Client: How can a nanobody grip a largely helical surface where small and aromatic hydrophobic side chains lie among acids, amides and arginines? My target is a DUF317 domain-containing protein from Streptomyces, possibly just one domain of it.

Target sequence: MSEYNIYAGHRQPQAPVVTLAKTLWADLEAAFGIRFSGDADGQSPSFTWRDNERWLSIWVAVPPDLDEPHHSHPARVTANQPDSDAWAHRVFNALEATNRYSLFMIEDDEDLVRTNSELARTQWEDR

Starting nanobody: QVQLVESGGGLVQAGGSLRLSCAASGFTSSLIGMHWYRQAPGKEREWVAAIIFSTGNTHYADSVKGRFTISRDNAKNTVYLQMNSLKPEDTAVYYCNVDAKDPSGILNDYWGQGTQVTVSA

Predicted structure:
Amino acid sequence: MSEYNIYAGHRQPQAPVVTLAKTLWADLEAAFGIRFSGDADGQSPSFTWRDNERWLSIWVAVPPDLDEPHHSHPARVTANQPDSDAWAHRVFNALEATNRYSLFMIEDDEDLVRTNSELARTQWEDR
Amino acid sequence: QVQLVESGGGLVQAGGSLRLSCAASGFTSSLIGMHWYRQAPGKEREWVAAIIFSTGNTHYADSVKGRFTISRDNAKNTVYLQMNSLKPEDTAVYYCNVDAKDPSGILNDYWGQGTQVTVSA
Repeated sequence: MSEYNIYAGHRQPQAPVVTLAKTLWADLEAAFGIRFSGDADGQSPSFTWRDNERWLSIWVAVPPDLDEPHHSHPARVTANQPDSDAWAHRVFNALEATNRYSLFMIEDDEDLVRTNSELARTQWEDR
Repeated sequence: QVQLVESGGGLVQAGGSLRLSCAASGFTSSLIGMHWYRQAPGKEREWVAAIIFSTGNTHYADSVKGRFTISRDNAKNTVYLQMNSLKPEDTAVYYCNVDAKDPSGILNDYWGQGTQVTVSA
């Protein structure tokens, strides 16, 4: 079963990194009618939701990783479903539709699947 | 009743072109985006392309980038997949998939029945 990670950062470079976890929490709960368990505050924000078929987990690197594109995208949104990538693509679409995030999605920590940032694509390819 | 109807599939020689359509009807709330998927016999379903309606942004799998173009008719709930430079490897049933809010305002996805594309050598 493949693992899909959507890496997220603020689309606006001036936006405070400290709000990223809270904004993701709110946007994803509103989009999917779910309630996360965990903590969007503090030094290591981490929260998760799951049902019988789907898993959605968010972790925010504080401090961000040193290397791009991960430095500019410190939130990792893990969106997995057995035998399907549809959940991951739907989560990506929901986040992109807000127009708040720079996003890139990786399969199995190796393959870039999608991004809404040509800069992130270039950075990924150069790593 | 929510319906997604794909059309435009068929038999074409390698190097040829086809245009697929996906018409969405019966949705009472805004559509967020649409995807094209494909499934060849004996293979797993493969994501092909997506369009986000609020931004107009498009996304493609590497295997089709530069050959396929997803687009939307803004006057209709219809999405197209223009497929150029077709290869035998593109032979599959093509499905549209829509991201839409249900009556409770919650995002779910909806699938069409599929349209067959066959690319002969």

Consultant: It has to cover the nonpolar patches while finding partners for the polar groups it buries. All structures and outcomes here are computed predictions, and real binding may differ. Numbering is sequential along each chain, with no antibody scheme.

Client: If we put tyrosine in place of Ile52 and arginine in place of Ser54 in the binder's CDR2, do we lose affinity?

Consultant: Yes, predicted affinity falls sharply. Ile52 rests against target Asn93, Glu96 and Ala97, while Ser54 hydrogen bonds to that alanine's backbone. The mutant has no reliable placement. Larger side chains may crowd the helix, but neither substitution can be blamed alone.

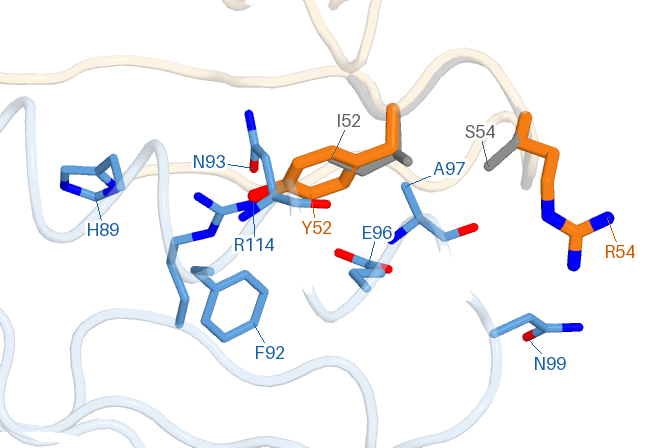
Tyrosine in place of Ile52 and arginine in place of Ser54, overlaid on the earlier pose near target Asn93, Glu96 and Ala97, with old side chains gray, new ones orange and target residues blue. Here and below, any dashes link polar atoms that lie close in one sampled model; some don't hold up in repeat predictions, and the text doesn't count them.

Client: Would tryptophan in place of Asp99, in CDR3, give weaker binding than the running best, or stronger?

Consultant: Much weaker, the prediction suggests. Asp99 touches target Arg90 and hydrogen bonds to target Asn93. No convincing complex forms with tryptophan, plausibly because a bulky neutral ring replaces a small acid beside a positive charge.

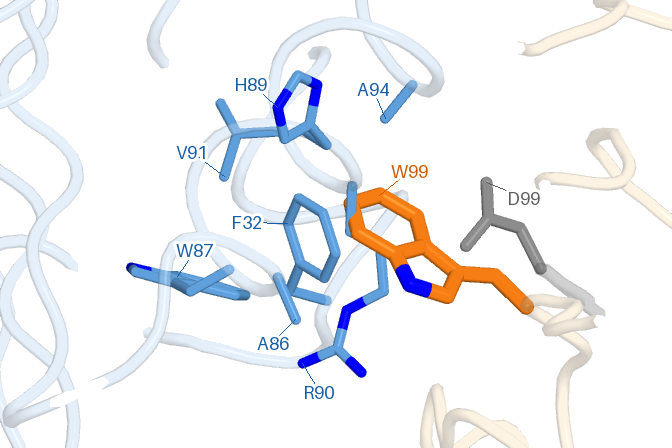
Tryptophan in place of Asp99, overlaid on the earlier pose near target His89 and Arg90.

Client: Estimate whether leucine in place of Gly105 with serine in place of Asp109, both in CDR3, improves, impairs or maintains binding.

Consultant: It is expected to impair binding. Asp109 forms a salt bridge with target Arg90, and Gly105 grazes target Ala30 and Ala31. Neither replacement keeps a steady contact. Binder Leu107 also loses its packing against target Ala31, and binder Glu44 approaches the like-charged target Asp83. The lost bridge is a plausible cause, though it is not isolated.

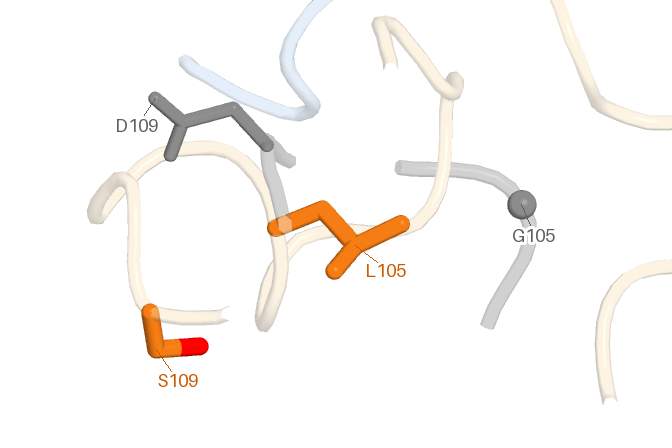
Serine in place of Asp109 and leucine in place of Gly105, with the old binder overlaid on the new pose and no target residue drawn.

Client: Would a mutant with glutamate in place of Ile52 and leucine in place of Asp109 be preferred over the running best?

Consultant: No, the running best is predicted to bind far better. The mutant's position is uncertain, but I see two possible costs: an added acid beside target Glu96 and a missing one beside target Arg90.

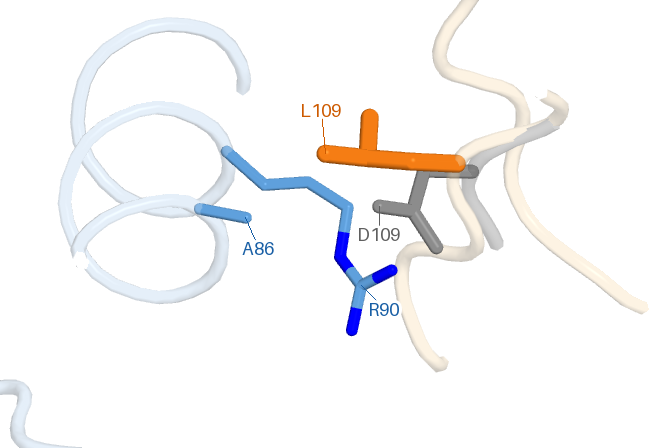
Leucine in place of Asp109, overlaid on the earlier pose near target Ala86 and Arg90.

Client: Does histidine in place of Ile52 make the binder stick better?

Consultant: No, it makes modelled binding much worse. Isoleucine's fit against target Asn93, Glu96 and Ala97 gives way to no dependable arrangement. I infer that a flat, polar ring is a poor substitute for branched hydrocarbon here.

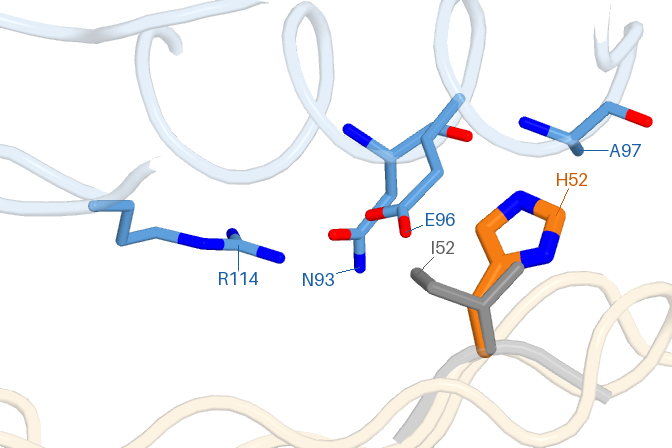
Histidine in place of Ile52, overlaid on the earlier pose near target Asn93, Glu96 and Ala97.

Client: Does binding survive aspartate in place of Asn57 together with glutamate in place of Asp99?

Consultant: No, it is predicted to weaken greatly, leaving no trustworthy pose. Asn57 in CDR2 hydrogen bonds to target Glu96, and aspartate would swap that donor for a repelling charge. Glutamate at binder position 99 keeps its charge but may reach too far. Either could be responsible.

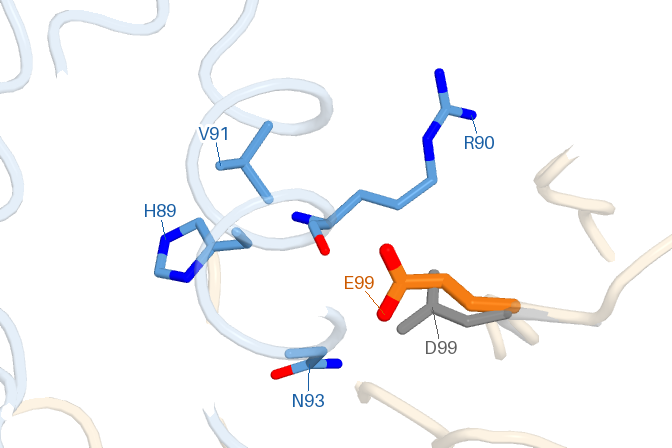
Glutamate in place of Asp99, overlaid on the earlier pose near target Arg90 and Asn93.

Client: If we put aspartate in place of Ser54 and asparagine in place of Asp109, do we lose affinity?

Consultant: Yes, computed affinity drops steeply. The new contacts cannot be read with confidence. The pair removes both the hydroxyl near the backbone of target Ala97 and a charge paired with target Arg90, so the cause is ambiguous.

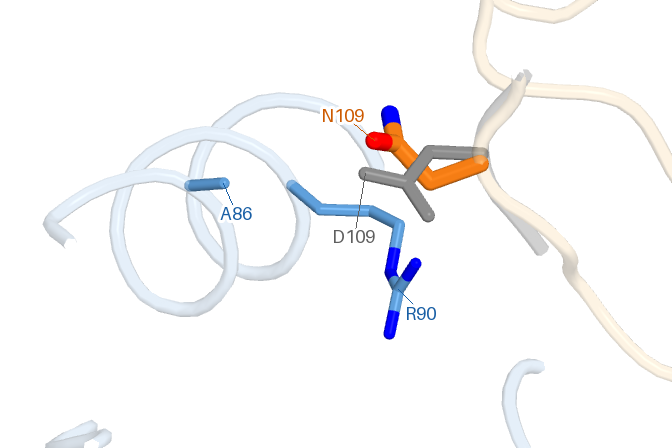
Asparagine in place of Asp109, overlaid on the earlier pose near target Ala86 and Arg90.

Client: Would serine in place of Asp99 with tyrosine in place of Asn108 give weaker or stronger binding?

Consultant: Far weaker, by prediction, with no settled docking. Asn108 in CDR3 only brushes target Arg90. Tyrosine adds bulk near that arginine while serine removes a neighbouring negative charge, and their effects cannot be separated.

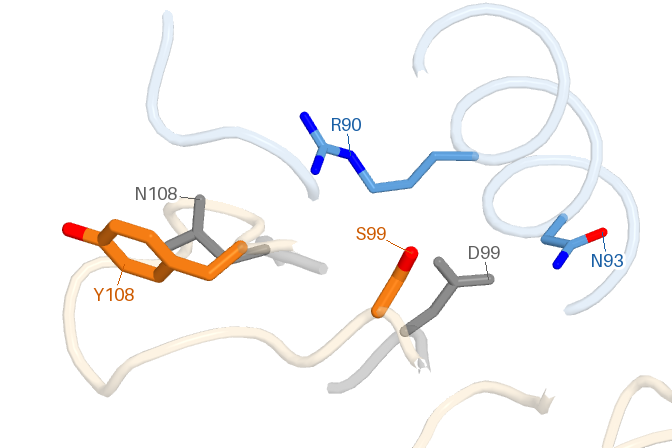
Serine in place of Asp99 and tyrosine in place of Asn108, overlaid on the earlier pose near target Arg90 and Asn93.

Client: Estimate what lysine in place of Ile52 does to binding.

Consultant: Severe impairment is expected. Lysine could in principle pair with target Glu96, yet no credible complex emerges. Isoleucine's nonpolar packing on the helix seems to matter more than an opportunity to match charges.

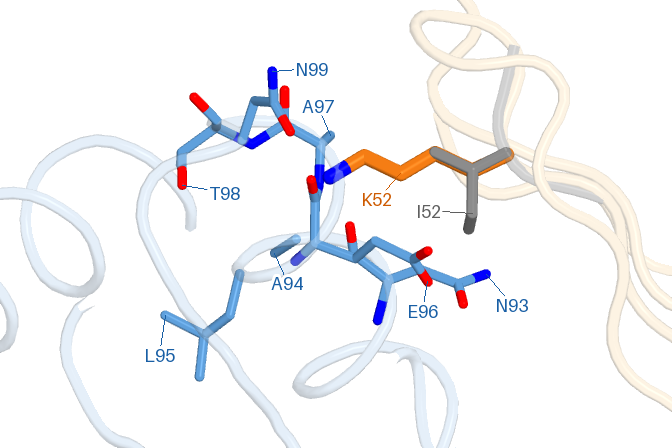
Lysine in place of Ile52, overlaid on the earlier pose near target Asn93, Glu96 and Ala97.

Client: Would lysine in place of His59, in CDR2, be preferred for engaging the target?

Consultant: No, the running best, still the starting design, has far better predicted binding. His59 nestles against target Phe92, Arg114 and Asn116, and hydrogen bonds to target Glu96 and the backbone of target Thr115. The mutant cannot be placed reliably. Lysine probably cannot reproduce the ring's geometry, and the nearby arginine may repel it.

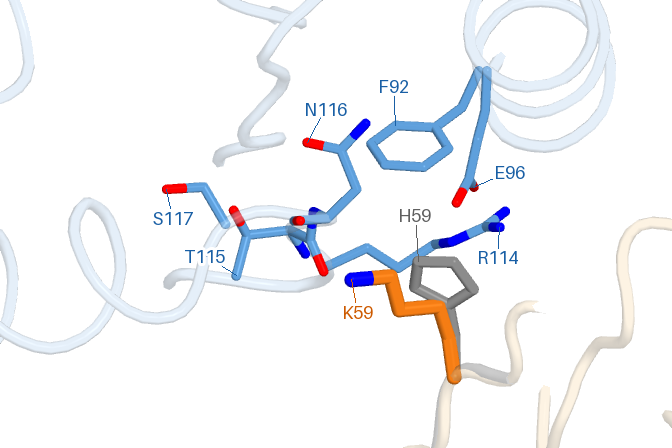
Lysine in place of His59, overlaid on the earlier pose near target Phe92, Glu96 and Arg114.

Client: In your view, does serine in place of Pro103 with glutamate in place of Asp109, both in CDR3, make the binder stick better?

Consultant: Yes, predicted binding improves greatly, and both substitutions enter the running best. Neither proline nor serine at 103 steadily touches the target. Glu109 lies against target Arg90 without the former salt bridge, while binder Asp99 now bridges to that arginine and gives up its hydrogen bond to target Asn93.

Binder Leu107 adds a backbone hydrogen bond to target Arg90, and binder Ile32 now meets target Asn93. The loop may settle better around the arginine through the longer acid, the removal of a rigid proline, or both.

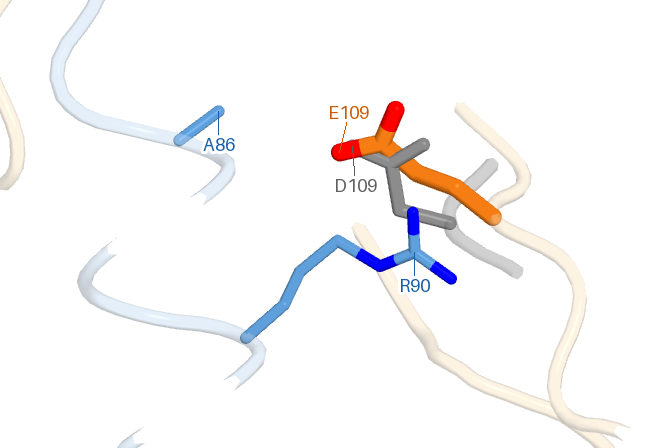
Glutamate in place of Asp109, with target Ala86 and Arg90.

Client: Does binding survive tyrosine in place of Asp99 intact?

Consultant: No, it weakens drastically in the prediction, and the pose becomes uncertain. Tyrosine cannot supply Asp99's salt bridge to target Arg90. As with tryptophan, both bulk and lost charge may count.

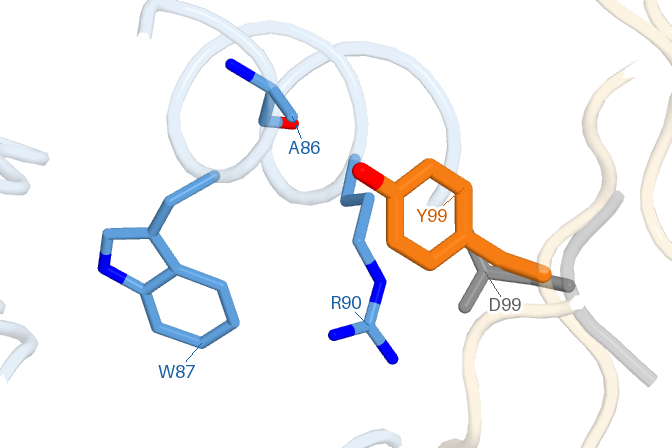
Tyrosine in place of Asp99, overlaid on the earlier pose near target Ala86, Trp87 and Arg90.

Client: If we put glutamine in place of Glu109, do we lose affinity?

Consultant: Yes, a large fall is predicted. Glutamine still touches target Arg90, but binder Asp99 stops packing against that arginine and regains its hydrogen bond to target Asn93. Since glutamine nearly matches glutamate in size, the negative charge appears to matter.

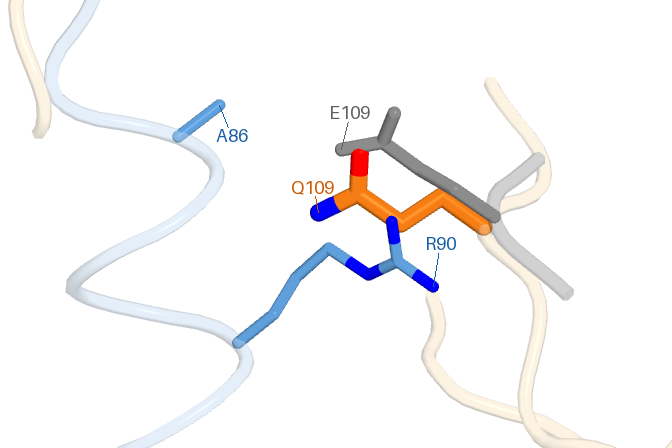
Glutamine in place of Glu109, with target Ala86 and Arg90.

Client: Would tyrosine in place of Leu107, in CDR3, give weaker or stronger binding than the running best?

Consultant: Much weaker binding is expected. Leu107 sits against target Ala31 and Phe32, with backbone hydrogen bonds to target Ala31 and Arg90. The mutant has no clear binding mode. Perhaps the larger ring displaces the backbone from those partners.

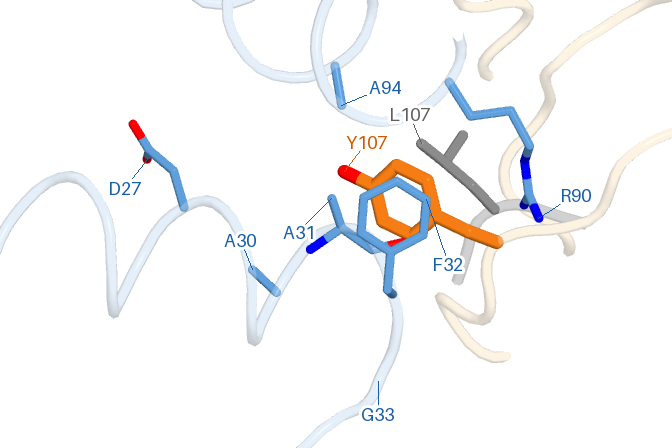
Tyrosine in place of Leu107, overlaid on the earlier pose near target Ala31, Phe32 and Arg90.

Client: Estimate whether leucine in place of Met34 with aspartate in place of Ile106 improves, impairs or maintains binding.

Consultant: It impairs modelled binding heavily. Met34 in CDR1 has no stable target contact, whereas Ile106 in CDR3 covers target Phe32 and Gly33. The mutant's contacts are uncertain. A charge on that nonpolar patch is probably costly, though the other substitution could disturb the nanobody's own packing.

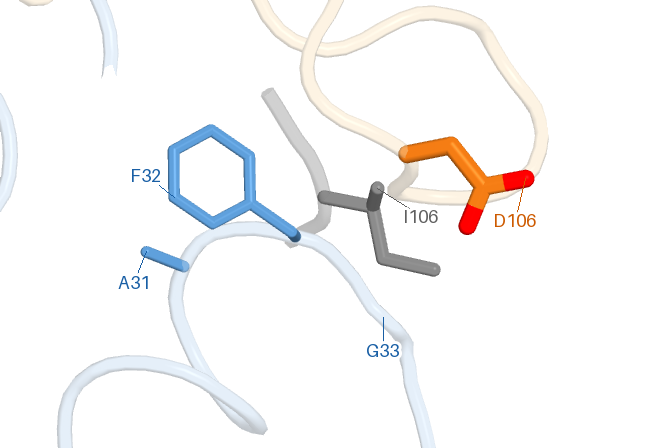
Aspartate in place of Ile106, with target Ala31, Phe32 and Gly33.

Client: Would phenylalanine in place of His35, in CDR1, be preferred over the running best?

Consultant: Yes, it is predicted to bind better and becomes the running best. His35 touches target His89 and hydrogen bonds to target Asn93, while phenylalanine simply leans on that asparagine. In the binder's framework, Glu44 gains contact with target Asp83, and Trp47 gains a backbone hydrogen bond with target Asp85. Better overall seating may outweigh the lost bond.

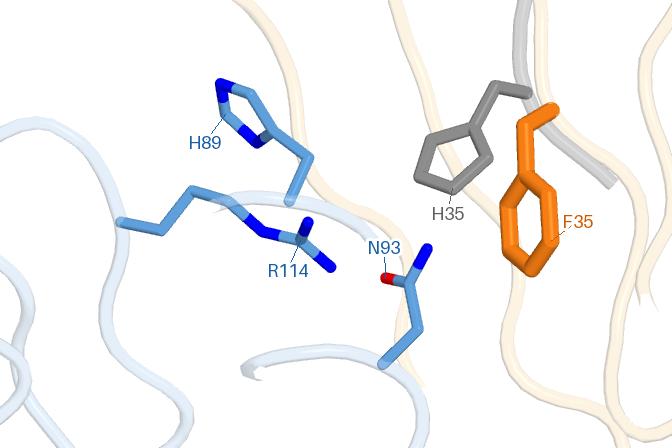
Phenylalanine in place of His35, with target His89, Asn93 and Arg114.

Client: Does serine in place of Ala50 with threonine in place of Ile52, both in CDR2, make the binder stick better?

Consultant: No, computed binding is much worse. Ala50 hardly reaches target Asn93 and Arg114, whereas serine hydrogen bonds to that arginine. Threonine bonds to target Glu96 but loses isoleucine's contact with target Asn93. Binder Thr55 loses its bond to target Glu96, and the recent gains at binder Glu44 and Trp47 disappear. The new hydrogen bonds apparently do not repay these losses.

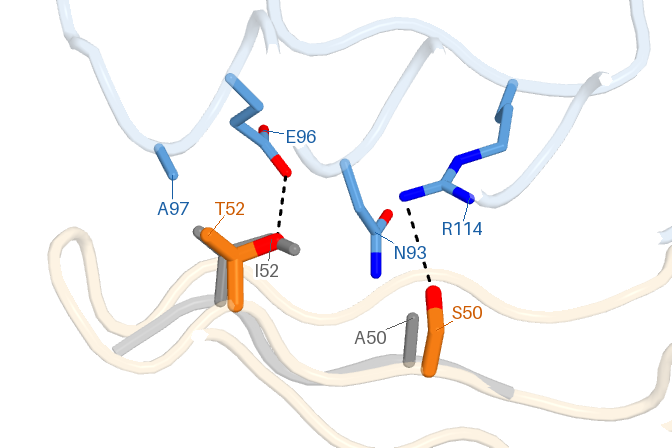
Threonine in place of Ile52 and serine in place of Ala50, with target Asn93, Glu96, Ala97 and Arg114.

Client: Which design is best overall?

Consultant: The one with phenylalanine in place of His35, serine in place of Pro103 and glutamate in place of Asp109. Its predicted binding is far better than the start's, and its interface is confidently modelled.

Final sequence: QVQLVESGGGLVQAGGSLRLSCAASGFTSSLIGMFWYRQAPGKEREWVAAIIFSTGNTHYADSVKGRFTISRDNAKNTVYLQMNSLKPEDTAVYYCNVDAKDSSGILNEYWGQGTQVTVSA

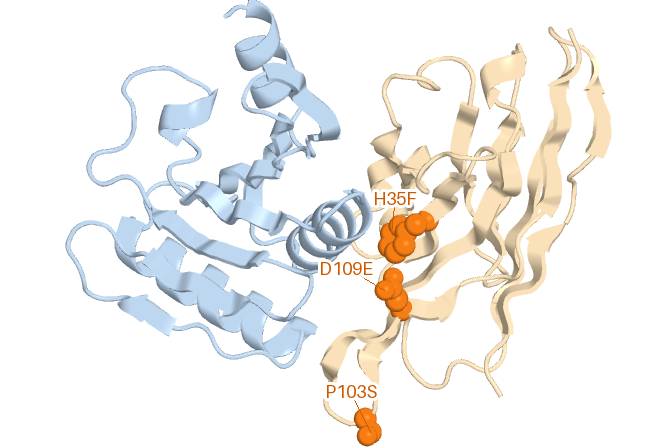
The whole final complex, with the target pale blue, the binder pale orange and side chains that differ from the start as orange spheres.

Client: What does this target want from a binder?

Consultant: The predictions favor acids around target Arg90: binder Asp99 and Glu109 both form salt bridges with it in the final complex, although glutamate's advantage over aspartate is never separated from Ser103. They favor nonpolar binder side chains nearby, with Phe35 and Ile52 against the helix bearing target Asn93, and Ile106 and Leu107 over target Ala31 to Gly33. Binder Thr55, Asn57 and His59 supply hydrogen bonds to target Glu96, and binder Ser54 to the backbone of target Ala97, though only His59 is varied alone.

In the binder, they disfavor histidine or lysine at 52, lysine at 59, large aromatics at 99, tyrosine at 107 and a neutral residue at 109. Paired substitutions also caution, less firmly, against acids at 52, 54, 57 and 106, and against trading nonpolar packing for extra hydrogen bonds.